# Mutating a minibinder against a bacterial DUF5666 protein

The target is a bacterial DUF5666 domain-containing protein.

Target sequence: MRILINCLTLLGLITHVMNADAHHSFAAEFSYELFGTKEGEVVEVHYVNPHTRVFIAVTNENGEKEIWDAQTHAVTTLLRAGWRRDTLKVGERITLQGNLGLENSRKLWIRTMTLENGTVITPDS

Starting binder: QDELPESDEELSEEDLEEFKRLMLDLVNAAIAEERGGPAEEVDAAAERLRAYHERMRREHPGIPDEYLTDAQLPVAVARQVARQ

This is the structural model for those sequences.
Amino acid sequence: MRILINCLTLLGLITHVMNADAHHSFAAEFSYELFGTKEGEVVEVHYVNPHTRVFIAVTNENGEKEIWDAQTHAVTTLLRAGWRRDTLKVGERITLQGNLGLENSRKLWIRTMTLENGTVITPDS
Amino acid sequence: QDELPESDEELSEEDLEEFKRLMLDLVNAAIAEERGGPAEEVDAAAERLRAYHERMRREHPGIPDEYLTDAQLPVAVARQVARQ
């Protein structure tokens, strides 16, 4: 009786904590160890607070298209790094390097962005 | 002067996953079209994405309009992607 009650209470607490943290922490979404490069065409840009997102169409190793969700900082940080609202255009082919999302989530935290014209933006600088 | 729209509101994970599915459907429809498939499937996928963006504008009035608009021409982008 007591062991069963304790297990249910613990499972409830773990589930609640994991749900609350998954959307607010770098470590909940991204790997510190896995770093990768993704190239593709920009399909949409959410240039907004608290995190700007860039969606690109990437061709995987099987030749299939995937939509990748590339995340970065708030708008004011991007402005200081030289990234204005019109810097990145839908349809532009770009290269992103950064920390990959956990569990094959097709997410990336942007460390560098290379524009079609060769310009390199580093949001963290 | 003019106050820029600012929002700390993010689309939910579910809304973002829905966008990714709809955009992928449009890209795949454009790929099928490039292989001789029907253009009507592109039109249908585009309409679903357009309806999604209209719903997001209604449900999230604090989010800036320009990234939710179909003025970005998602059909043209999907066809460009399909030709890669």

Every structure and every effect described here comes from computation, not measurement.

Design 1. What does P74A do in the binder's third helix? Prediction: it ranks better and becomes the baseline. Neither residue steadily touches the target, though binder L16 trades target R53 for F55 and other contacts rearrange. Alanine suits a helix better than proline, so the benefit may be indirect.

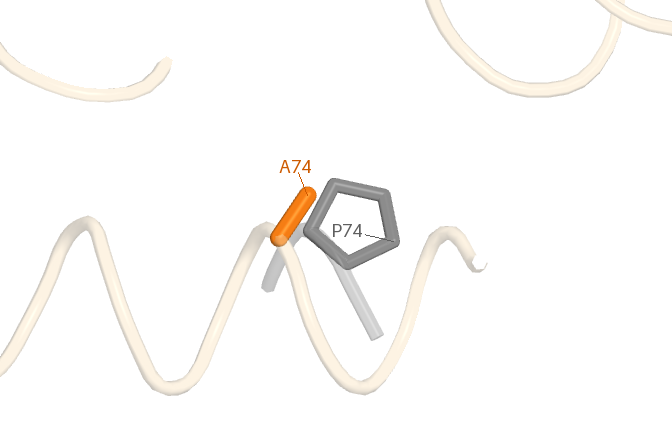
P74A, with the old side chain gray and the new one orange; target residues, blue in close-ups, are too distant to appear here. Only one of the repeated predictions is pictured each time, with dashes for its possible hydrogen bonds; the text counts only contacts that most of the models share.

Design 2. How does V77K fare, one turn along that helix? Prediction: it ranks far worse. Valine rests against target G91, whereas lysine touches V90 and forms a salt bridge with E44. The binder shifts, and its E13 loses a salt bridge to target R53. The new charge pair apparently cannot offset the disruption.

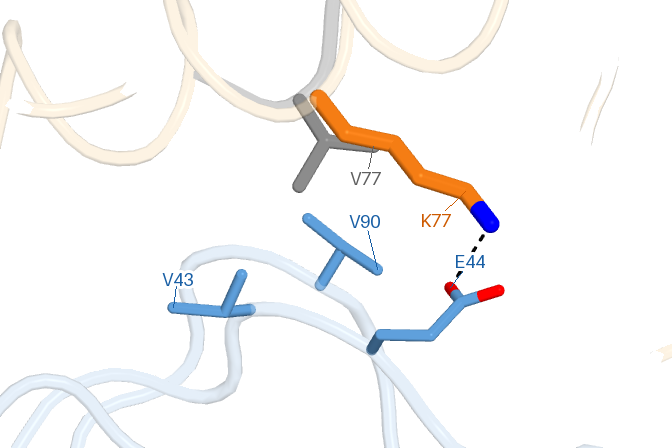
V77K near target V43, E44 and V90, with the old binder overlaid on the new pose.

Design 3. What about E66A, in the loop before the binder's third helix? Prediction: the complex is expected to be much less stable. Glutamate pairs with target R85, while alanine makes no lasting contact, and the binder moves. That salt bridge may help anchor the loop.

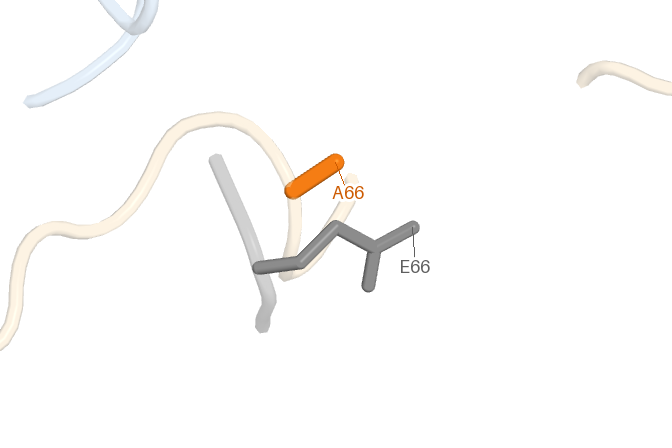
E66A, with the old binder overlaid on the new pose and no target residue near enough to draw.

Design 4. What happens with M23K in the binder's first helix? Prediction: modelled binding is far weaker. Methionine lies against target V43 and I67, but with lysine the binder cannot be placed reliably. Burying a charge against two hydrophobic side chains is the likely cost.

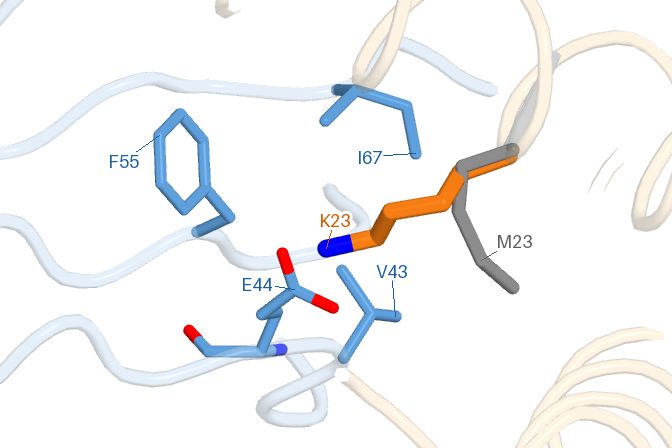
M23K laid onto the earlier pose, beside target V43, E44, F55 and I67.

Design 5. How does the same helix respond to V27D? Prediction: the design ranks far worse. Valine touches target K65, and although aspartate could in principle pair with that lysine, no dependable binding arrangement emerges. The useful contact may be with the lysine's hydrocarbon stem.

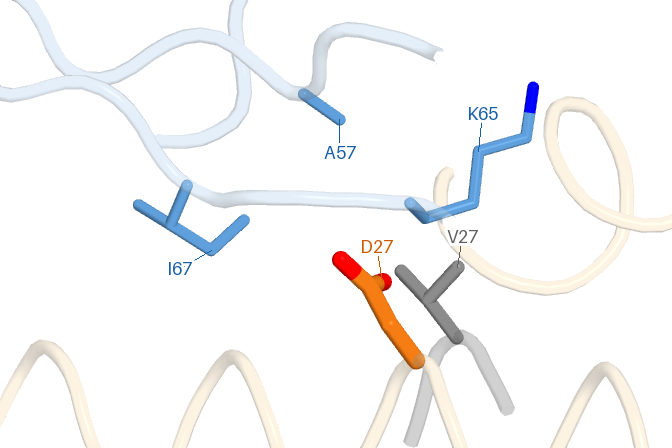
V27D with target A57, K65 and I67.

Design 6. What does K20R change, also in the first helix? Prediction: computed binding is stronger, and the baseline becomes P74A/K20R. Arginine keeps lysine's contacts with target F55, I67 and D69. It gives up the D69 salt bridge but hydrogen-bonds to the target backbone at I67, S105 and R106. Its broad tip, with several hydrogen-bond donors, plausibly fits this site better.

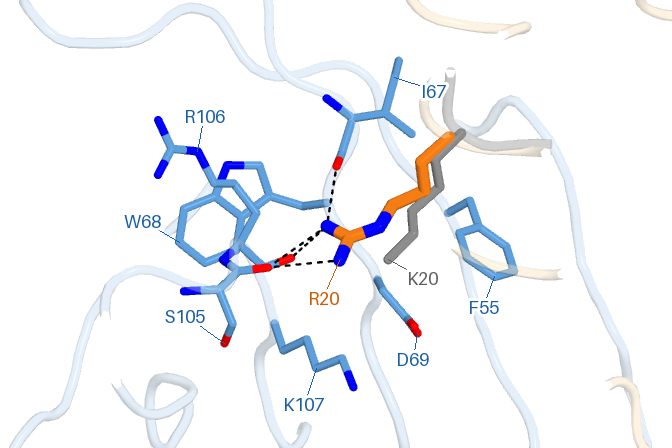
K20R among target F55, I67, D69, S105 and R106.

Design 7. What is the effect of E6N in the binder's opening loop? Prediction: the ranking is about the same, so the baseline stays. Glutamate has no steady partner, and asparagine only grazes target N49, suggesting that this charge matters little.

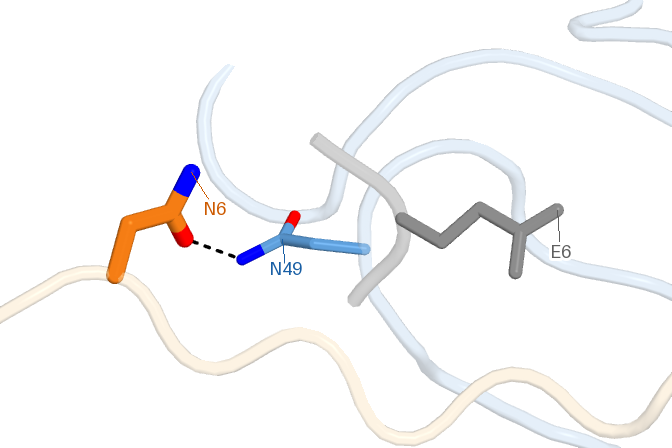
E6N near target N49, with the old binder overlaid on the new pose.

Design 8. And L4V, in the same loop? Prediction: expected binding is essentially unchanged. Neither leucine nor the smaller valine stays in contact with the target, and the mutation is not kept.

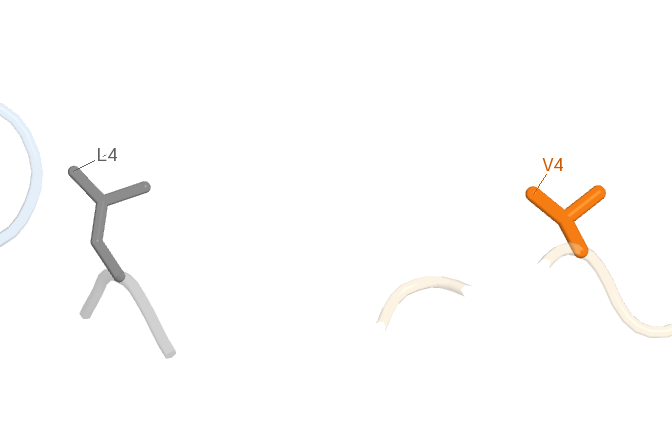
L4V, with the old binder overlaid on the new pose and no target residue in range.

Design 9. Where does L24Y, in the first helix, leave the design? Prediction: it ranks far worse. Leucine touches target K65 and I67, but tyrosine retains only K65. Binder H53 also loses its hydrogen bond to target E44. The large, flat ring probably fits poorly where leucine spans both residues.

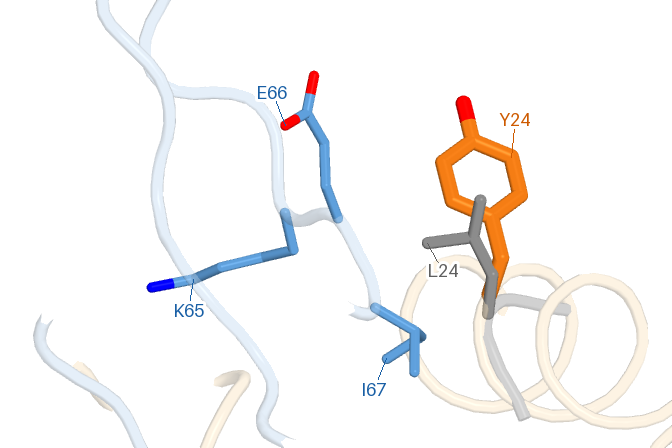
L24Y beside target K65, E66 and I67.

Design 10. What follows from reversing a first-helix charge with R20E? Prediction: it ranks about level with the baseline, and arginine stays. Glutamate still lies against target F55 and I67. It loses the backbone hydrogen bonds and sits near the negative D69, but gains a salt bridge to R106. With both charges nearby on the target, these changes may balance.

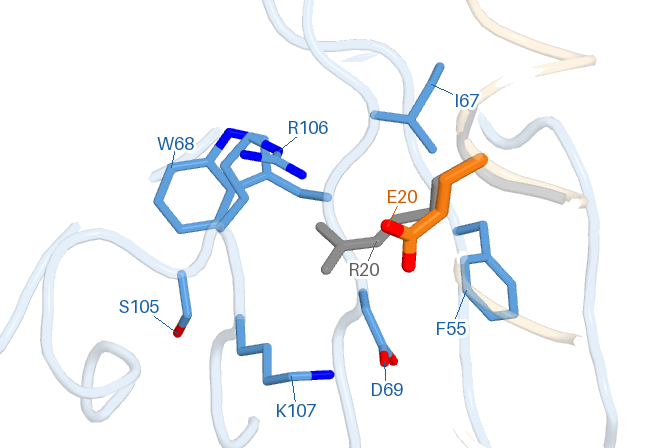
R20E among target F55, I67, D69 and R106.

Design 11. How does Y67I play out in the loop before the third helix? Prediction: computed binding hardly changes, and tyrosine is retained. Isoleucine keeps the contacts with target H46 and V48, while the hydrogen bonds to H46 and Y47 disappear. Binder P64 also picks up target V48. Nonpolar contact seems sufficient here.

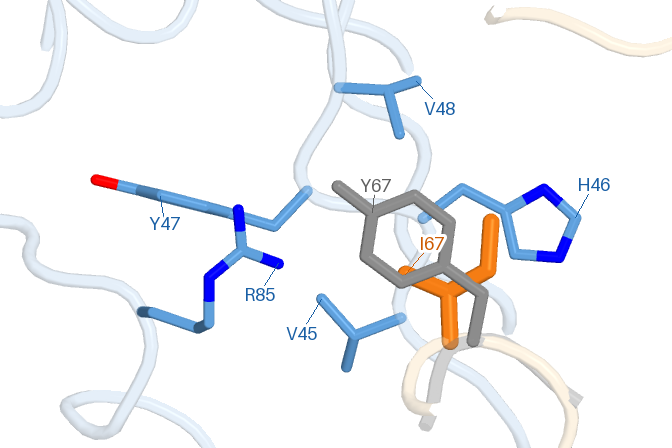
Y67I with target H46, Y47, V48 and R85.

Design 12. What does V81F do near the end of the third helix? Prediction: the design ranks worse. Phenylalanine keeps valine's contacts with target E41, A57 and K65, adding V58 and a backbone hydrogen bond to E41. However, binder H53 loses its bond to target E44, so fitting the ring may strain the interface elsewhere.

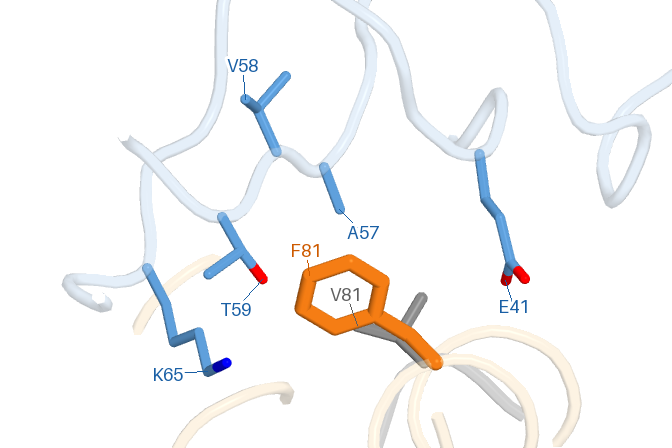
V81F beside target E41, A57, V58 and K65.

Design 13. What about V77L, in the same helix? Prediction: modelled binding is weaker. The side chain's contact moves from target G91 to V90, and two hydrogen bonds go, from binder Q80 to target G91 and from binder H53 to target E44. Together with V77K, this suggests there is little room for anything longer than valine.

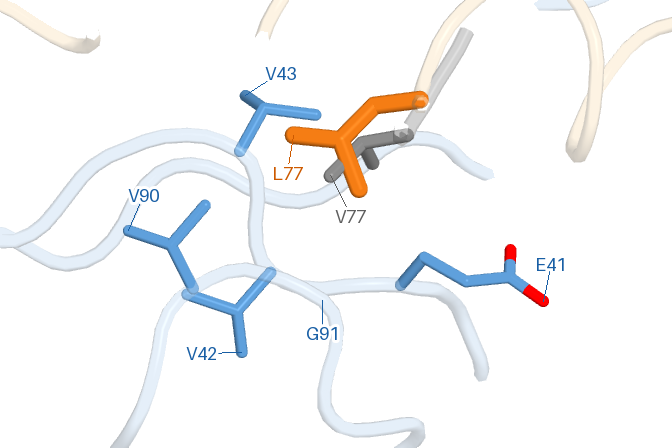
V77L near target V43, V90 and G91.

Design 14. How does V27L compare, back in the first helix? Prediction: it ranks about the same and is not carried forward. Where valine rests on target K65, leucine brushes A57, K65 and I67. Given the result for aspartate, nonpolar character appears to matter more than exact size.

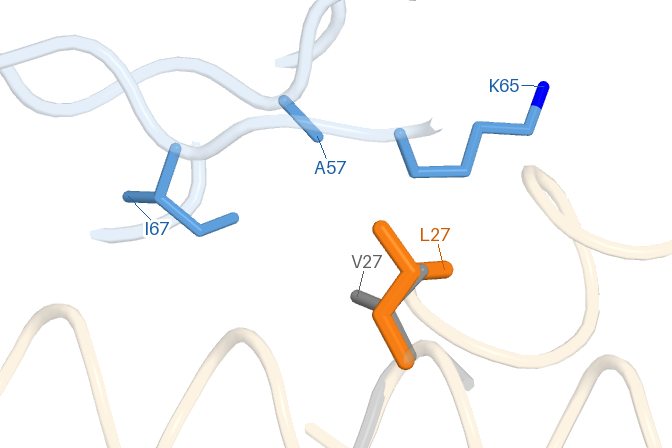
V27L with target A57, K65 and I67.

Design 15. What comes of F19N on that helix? Prediction: it is expected to destabilize the complex greatly. Phenylalanine covers target V43, E44 and F55, while asparagine only skims H46. The binder shifts, and its E13 loses the salt bridge to target R53. A small polar group probably cannot replace the ring's broad surface.

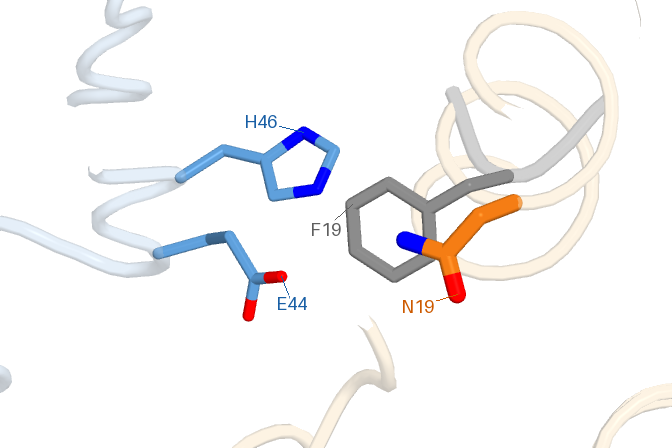
F19N near target E44 and H46, with the old binder overlaid on the new pose.

Design 16. And R20W, at the next position? Prediction: it ranks far worse. Tryptophan touches target I67 and R106, but lacks arginine's contacts with F55 and D69 and its backbone hydrogen bonds. Lysine, arginine and glutamate all offer a flexible stem and a charged tip, a combination the rigid ring apparently cannot imitate.

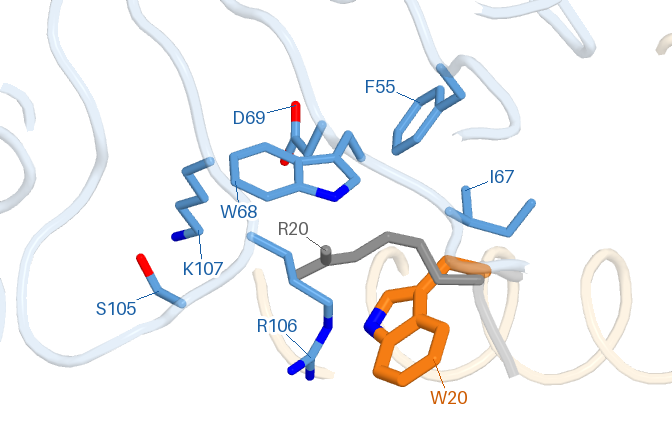
R20W among target F55, I67, D69 and R106.

Design 17. What does Q80H do in the third helix? Prediction: expected binding stays about level, and the baseline stands. Glutamine's hydrogen bond to the backbone of target G91 gives way to histidine resting on E41. The binder's opening loop gains contacts while its Y67 and Q84 lose some, perhaps an even trade.

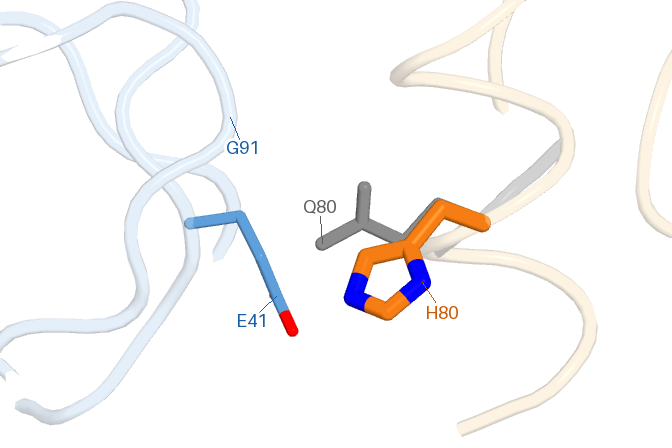
Q80H beside target E41 and G91.

The best design overall is P74A/K20R, which ranks far better than the start.

Final binder: QDELPESDEELSEEDLEEFRRLMLDLVNAAIAEERGGPAEEVDAAAERLRAYHERMRREHPGIPDEYLTDAQLAVAVARQVARQ

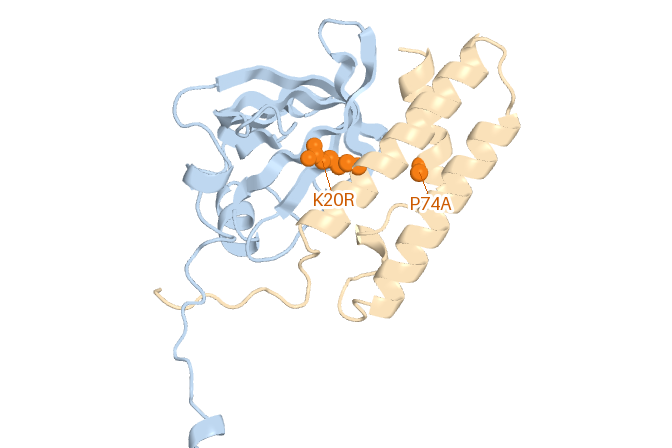
The final complex, with the target pale blue, the binder pale orange and the P74A/K20R side chains as orange spheres.

The predictions favor a binder that lays a hydrophobic helix face across the target's strands, around V43, F55, I67 and K65. On the binder, that means a phenyl ring at 19, methionine at 23, leucine at 24 and valine or leucine at 27. Position 20 favors a flexible, charged side chain that lies along target F55 and I67 and reaches R106, as both arginine and glutamate do.

Elsewhere, the predictions favor binder E66 opposite target R85, either tyrosine or isoleucine at binder 67, and a third helix with alanine at 74 and compact valines at 77 and 81. The hydrogen bond from binder H53 to target E44 disappears in several worse designs, though no mutation tests it directly. The changes to avoid are polar or charged groups in the hydrophobic face, removal of the charge at 66, bulky rings at 20, 24 or 81, and longer side chains at 77.